The target is an ABM domain-containing protein from Pseudomonadota.

Target sequence: MPNDLVIIALVQAKPGHERALVQAQAKLVQVVREQPGCISYELHEAIDQPGRVVFFERWLDRTSWERHMRGGHMDAFRANAGPLIGAFELLQLRQVA

Starting minibinder sequence: SSSYFDFKMNLIDFKSAAREVAKTGDEKYARKAFEYFVKLLKEAKGNPELLERARAALEEVIEMLREAAERAAQ

Here is the predicted structure of the unmutated complex.
């Protein structure tokens, strides 16, 4: 069983901001995939709910994920895309099976 | 424009900077943890529920650092 840190982030765009948010999120994915300790970083869009996305991430450890979260690319994302976000939840997980 | 998203992100970063202090004792991360906590208080201003979450996060950080100090003394 992998000991990787798994992150699931669930996001809903504010009404009318669905396309702008997902475009910003897609750009973020490209940057995050190059961050130290990032194993995978995937953006998934809900099939029947515009602006509803899930980030599915794997990181070598919590330290690398936390460094990414404090990084300048996240500061920029928060400034530009944060106002478009209506709902946000984040789970830190360990794979069991 | 503060939001629950910003609060959650700063909450994560507050705890992560505190973990770096616990691991390394590096004063740079202590300063960063303080800066993130100040942001939590600003975003929680006027919101008792968010203020309570910020207080609870501070208590977690205090316990984390106390435990790290105890391990270092042993």
């Amino acid at each position: 069983m992998p000991n990787d840190l798994v992150i699931i982030a669930l996001v809903q765009a504010k009404p009318g901001h669905e396309r702008a948010l997902v475009q910003a999120q897609a750009k973020l994915v490209q940057v995050v995939r190059e961050q130290p300790g990032c194993i995978s970083y995937e953006l998934h869009e809900a099939i029947d709910q515009p602006g509803r996305v899930v980030f599915f991430e794997r990181w070598l450890d919590r330290t690398s994920w936390e460094r990414h979260m404090r990084g300048g690319h996240m500061d920029a994302f928060r400034a530009n895309a944060g106002p478009l976000i209506g709902a946000f939840e984040l789970l830190q997980l360990r794979q069991v099976a | 424009s503060s939001s629950y998203f910003d609060f959650k992100m700063n909450l994560i970063d507050f705890k992560s900077a505190a973990r770096e202090v616990a691991k390394t004792g590096d004063e740079k991360y202590a300063r960063k943890a303080f800066e993130y906590f100040v942001k939590l208080l600003k975003e929680a201003k006027g919101n008792p529920e968010l203020l309570e979450r910020a207080r609870a996060a501070l208590e977690e950080v205090i316990e984390m650092l106390r435990e790290a100090a105890e391990r270092a003394a042993q």

None of these binders has been made or assayed; their structures and the effects on binding are all computed predictions.

The first step is Ile12Tyr, in the binder's first helix, where isoleucine rests against the target's Trp65, Met69 and Leu90. The mutation is predicted to be harmful, so the starting design remains the parent, the best design so far, from which each variant is made and against which it is judged. No reliable pose emerges for the variant. Tyrosine may be too long or too polar for this hydrophobic patch.

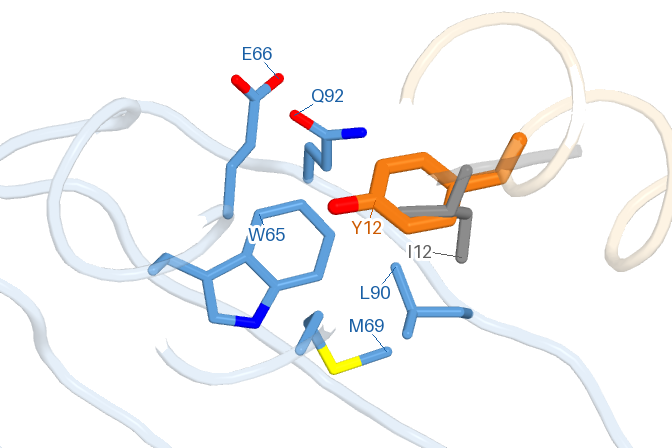
Ile12Tyr, with the old side chain in gray, the new one in orange, and target residues including Trp65, Met69 and Leu90 in blue. In every panel, a dashed line is a polar contact in that particular model; the text follows the consensus of the predictions, so the two can differ.

Glu20Gln removes the charge from a first-helix residue that forms a salt bridge with the target's Arg70. This is also predicted to be harmful, and glutamate stays. The variant cannot be placed with confidence. Since glutamine is nearly the same size, the lost charge is the likely cause.

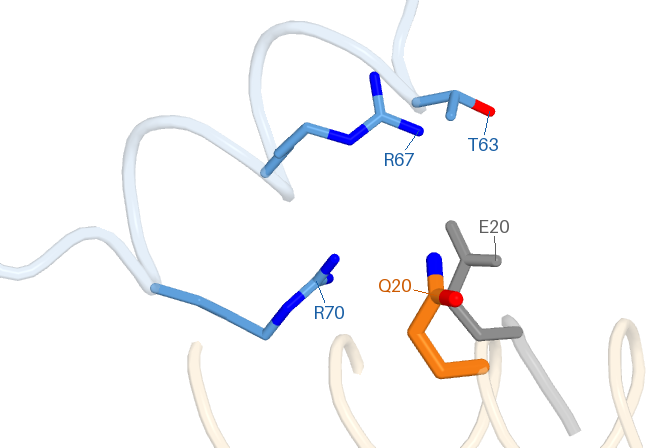
Glu20Gln beside the target's Thr63, Arg67 and Arg70.

Asp13Asn neutralizes another acid on that helix, one that lies against the target's Arg70 and pairs with its Arg78. The change is predicted to be helpful and enters the parent. Asn13 keeps the contact with Arg70, while Arg78 now forms a salt bridge with the binder's Asp6. That arginine may be better served by its new partner.

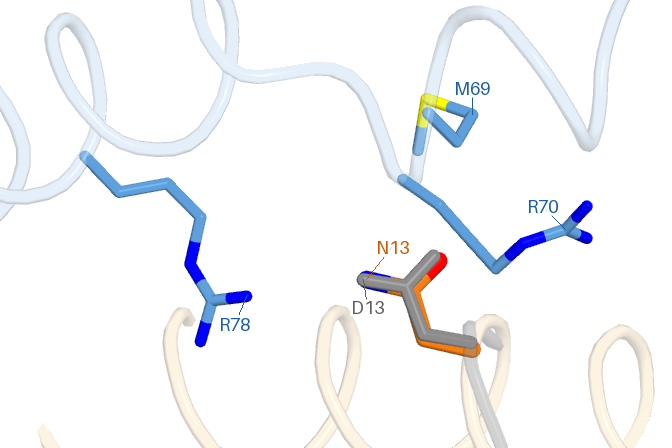
Asp13Asn with the target's Met69, Arg70 and Arg78.

In the binder's second helix, Tyr36Ile replaces a ring that only grazes the target's Arg70. The mutation is predicted to be very harmful and is dropped. The modelled complex becomes uncertain, which so slight a contact does not explain. Tyrosine may help hold the binder's own helices in position.

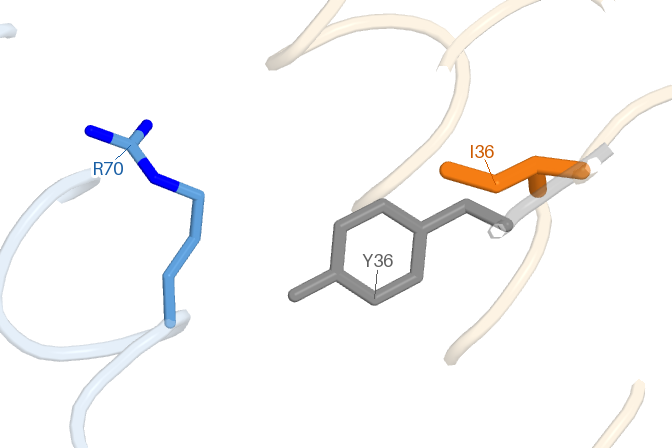
Tyr36Ile near the target's Arg70.

Arg19Phe alters a first-helix residue that forms a salt bridge with the target's Glu66 and lies against its Arg62, despite their like charges. Phenylalanine is predicted to be very harmful, so the parent keeps arginine. No dependable pose is found. Losing the pairing with Glu66 probably outweighs any relief from repulsion.

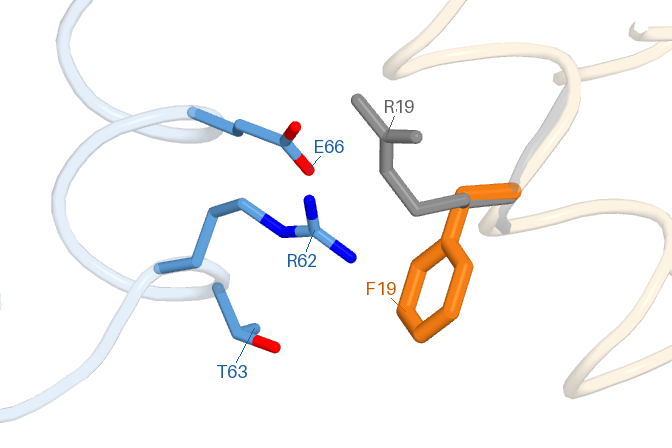
Arg19Phe laid onto the parent's pose, with the target's Arg62, Thr63 and Glu66.

Phe5Trp enlarges a ring near the start of the first helix that nestles among the target's Arg78, Gly82, Ile85 and Phe88. Predicted to be strongly harmful, it is discarded. The variant has no well-defined placement, suggesting that a site that fits phenylalanine cannot take the larger indole.

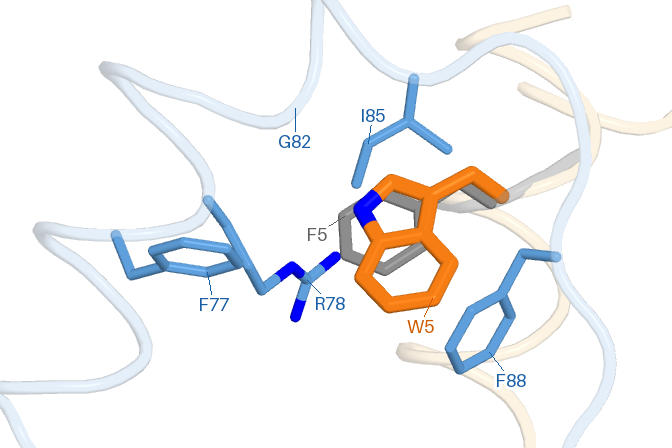
Phe5Trp laid onto the parent's pose, among the target's Phe77, Arg78, Gly82, Ile85 and Phe88.

Glu20Gln now recurs in the parent carrying Asn13, where the binder's Glu20 still pairs with the target's Arg70. This time it is predicted to be very harmful, and it is again left behind. The pose is once more unresolved, which supports the inference that an amide cannot stand in for this carboxylate.

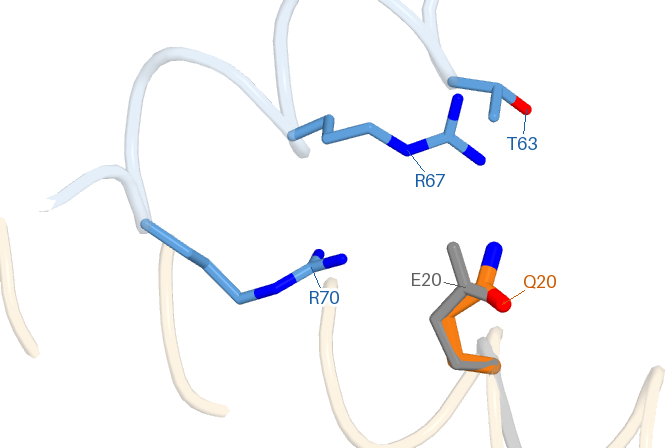
Glu20Gln laid onto the parent's pose, with the target's Thr63, Arg67 and Arg70.

Lys8Glu reverses the charge of a first-helix residue that leans on the target's Phe88 and forms a salt bridge with its Glu89. The reversal is predicted to be helpful and is carried forward. Glu8 keeps the Phe88 contact without the salt bridge, and the binder's Ser16 settles against the target's Arg70. The local contacts do not readily explain the gain; perhaps a more negative binder suits this arginine-rich site as a whole.

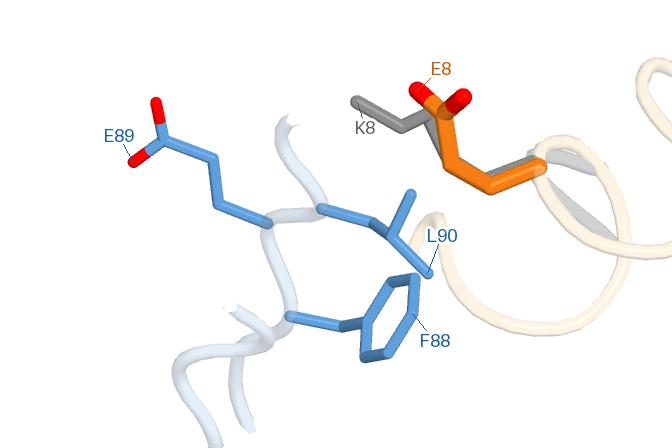
Lys8Glu beside the target's Phe88, Glu89 and Leu90.

Asn13Asp restores the original acid where the binder's asparagine rests on the target's Arg70. The reversion is predicted to be harmful, and Asn13 stays. Aspartate only brushes the target's Met69, Arg70 and Arg78, and does not recover its salt bridge. A charge that is partly shielded from water without a firm partner may cost more than a neutral amide.

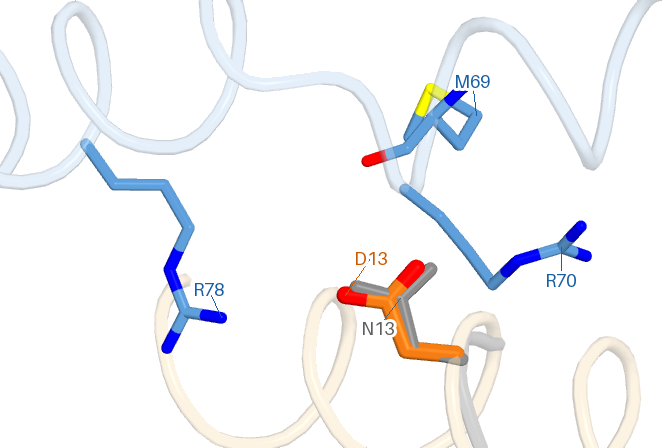
Asn13Asp with the target's Met69, Arg70 and Arg78.

Ser3Asn falls in the binder's opening loop, where serine makes glancing contact with the target's Gly86. It is predicted to be harmless but offers no advantage, so the parent is unchanged. Asn3 has no lasting contact with the target, and the binder's Ser16 loses its packing against the target's Arg70. Neither lost contact appears to matter much.

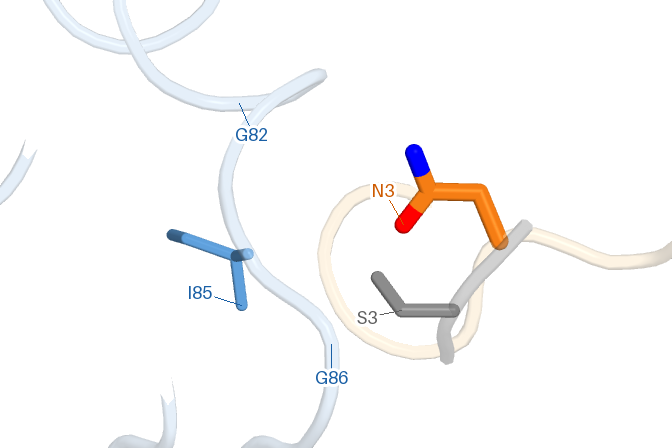
Ser3Asn near the target's Gly82, Ile85 and Gly86.

Glu8Arg returns a positive charge to the binder position that lies against the target's Phe88. This step is predicted to be very harmful, and glutamate is retained. No trustworthy pose results. With both lysine and arginine faring worse than glutamate, charge seems important here, and the bulk of arginine may add to the penalty.

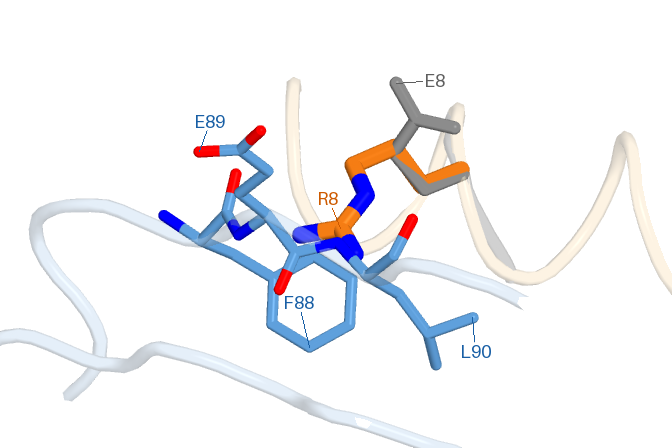
Glu8Arg laid onto the parent's pose, beside the target's Phe88, Glu89 and Leu90.

Ser16Gly removes the side chain from a first-helix residue that touches the target's Glu66 and Arg70 and hydrogen-bonds to the latter. The removal is predicted to be helpful, and the variant becomes the parent. Gly16 bonds to Arg70 through its backbone, the binder's Arg19 gains packing against Glu66, and the binder's Lys23 comes near the like-charged Arg67 of the target. Glycine usually destabilizes a helix, but here it may compensate by allowing a closer approach.

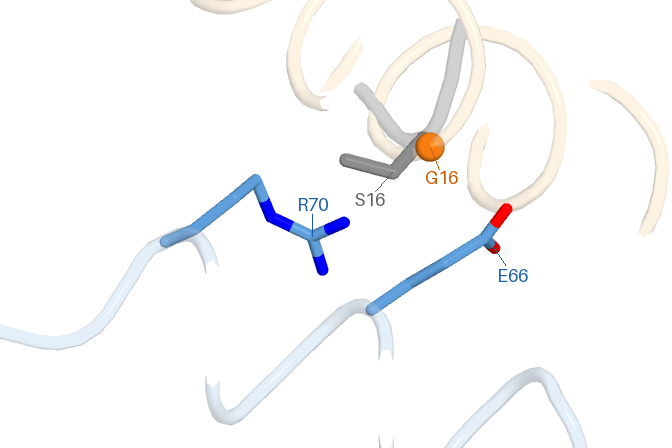
Ser16Gly facing the target's Glu66 and Arg70.

Glu20Pro replaces a binder glutamate that by now forms salt bridges with the target's Arg67 and Arg70. Proline is predicted to be severely harmful and is not kept. It scarcely reaches Arg70, and the binder's Lys23 no longer sits close to Arg67. The lost salt bridges probably account for much of the damage, and proline, having no backbone amide hydrogen, may also distort the helix.

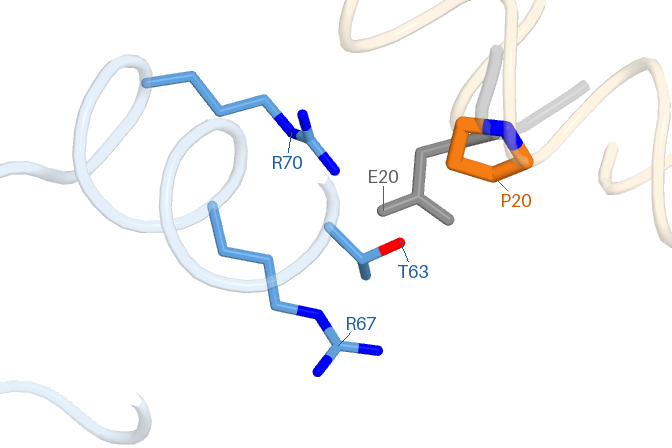
Glu20Pro with the target's Thr63, Arg67 and Arg70.

Asp6Thr changes the first-helix acid that pairs with the target's Arg78. The mutation is predicted to be very harmful, leaving the parent as it was. Thr6 makes no persistent contact with the target, and the hydrogen bond from the binder's Asn10 to Arg78 disappears too. The acid may therefore hold the arginine where a neighbour can also reach it.

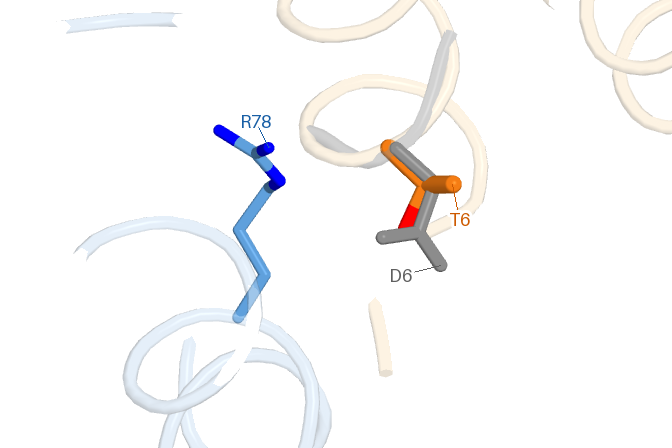
Asp6Thr beside the target's Arg78.

Asp6Glu/Asn10Asp/Tyr29Val changes three binder residues together. Asp6 forms a salt bridge with the target's Arg78, Asn10 hydrogen-bonds to the same arginine, and Tyr29, in the second helix, lightly touches the target's Arg70. The combination is predicted to be helpful, and all three mutations pass into the parent. Glu6 and Asp10 each form a salt bridge with Arg78, while Val29 has no stable target contact. The binder's Ala17 now meets Arg70, and its Lys23 is no longer near the target's Arg67. Fuller charge pairing around Arg78 is a plausible reason, although no single mutation can be credited.

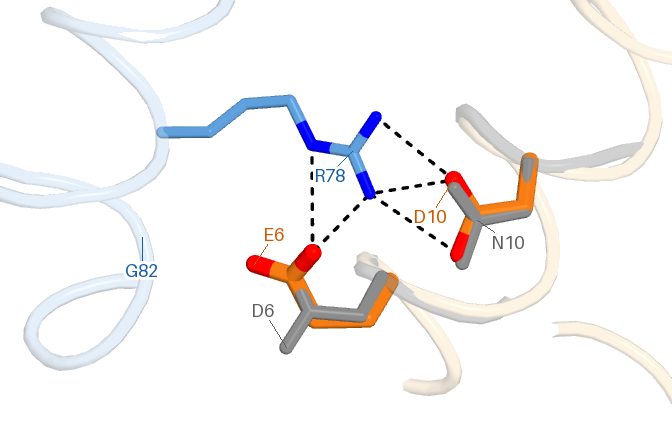
Asp6Glu/Asn10Asp with the target's Arg78 and Gly82.

Glu20Tyr puts an aromatic ring in place of the binder acid that bridges the target's Arg67 and Arg70. The exchange is predicted to be very harmful and is set aside. The variant finds no convincing pose. Glutamine, proline and tyrosine differ widely in shape but all lack a negative charge, which points to charge as the need at this position.

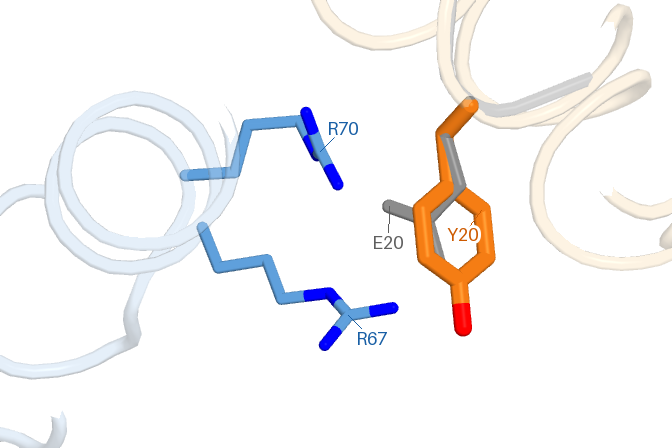
Glu20Tyr laid onto the parent's pose, with the target's Arg67 and Arg70.

Glu27Pro/Lys45Arg/Leu51Glu alters the binder's second helix, a loop and the third helix, respectively, at positions with no sustained target contact. Together they are predicted to be harmless, though without benefit, and the parent stands. The new residues do not engage the target either, which probably explains the indifference.

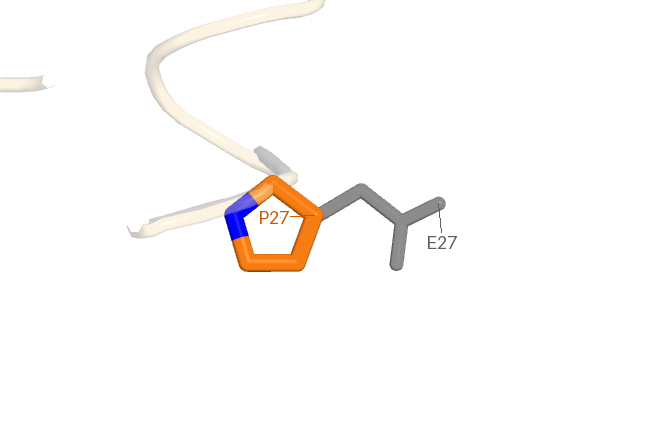
Glu27Pro, with no target residue close enough to be drawn.

Gly16Ser gives a side chain back to the binder residue whose backbone hydrogen-bonds to the target's Arg70. Serine is predicted to be harmful, so glycine remains. Ser16 touches the target's Glu66 and bonds to Arg70, but the binder's Arg19 loses its packing against the target's Arg62, and the binder's Lys23 loses a hydrogen bond to the target's Thr63. Even a small side chain seems to hinder the seating of the helix farther along.

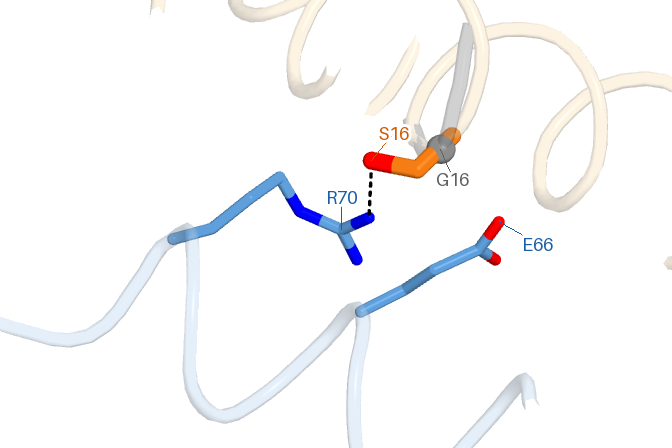
Gly16Ser facing the target's Glu66 and Arg70.

Ser2Trp/Met9Gln/Asn13Trp spans the binder's opening loop and first helix. Ser2 has no regular target contact, Met9 lies among the target's Met69, Arg78 and Phe88, and Asn13 rests on the target's Arg70. The set is predicted to be very harmful and is not adopted. No reliable complex is obtained. A polar amide in place of methionine or crowding at position 13 could be responsible, but the effects cannot be separated.

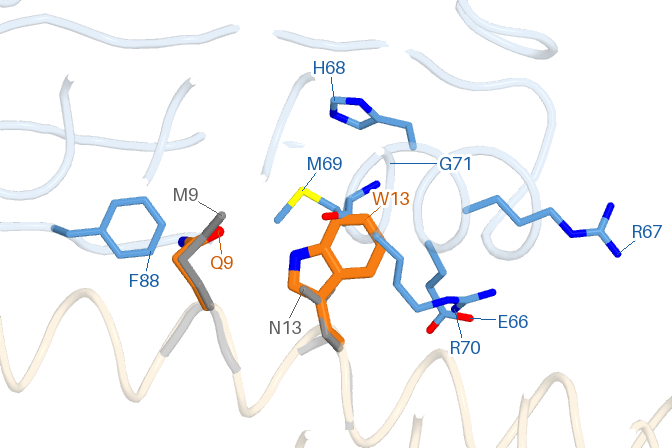
Met9Gln/Asn13Trp laid onto the parent's pose, with target residues including Met69, Arg70 and Phe88.

The best design overall carries Asp6Glu/Lys8Glu/Asn10Asp/Asp13Asn/Ser16Gly/Tyr29Val. It is predicted to be a far better binder than the starting design, and its interface is modelled with confidence.

Final sequence: SSSYFEFEMDLINFKGAAREVAKTGDEKVARKAFEYFVKLLKEAKGNPELLERARAALEEVIEMLREAAERAAQ

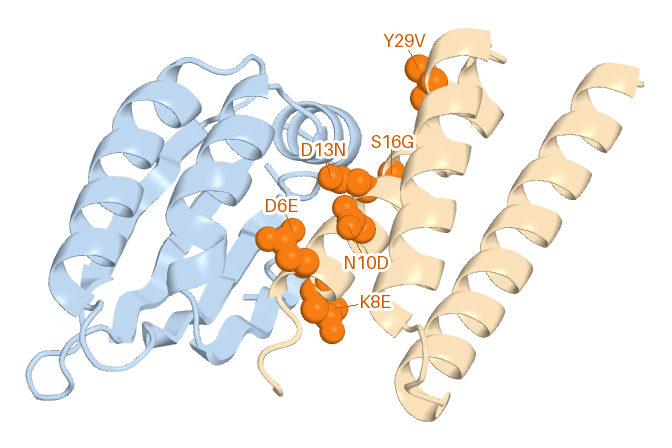
The whole final complex, with the target in pale blue, the binder in pale orange, and side chains that differ from the start as orange spheres.

For this target, the predictions favor a binder that presents one helix bearing both fitted hydrophobic side chains and well-placed acids. The binder's Phe5, Met9 and Ile12 cover the patch formed by the target's Trp65, Met69, Ile85, Phe88 and Leu90. Acids at binder positions 6 and 10 meet the target's Arg78, and Glu20 meets its Arg67 and Arg70. Glutamate is also preferred at binder position 8, although it forms no salt bridge.

Negative charge is not favored everywhere. Binder position 13 does better with asparagine than with aspartate, and position 16 with glycine than with serine. The binder's Arg19 pairs with the target's Glu66, its Lys23 bonds to the target's Thr63, and its Ala17 and Tyr36 lie against the target's Arg70. The predictions argue against larger aromatic residues at binder positions 5 and 12, a positive charge at 8, loss of the acid at 6 or 20, and exchanging Arg19 for phenylalanine or Tyr36 for isoleucine.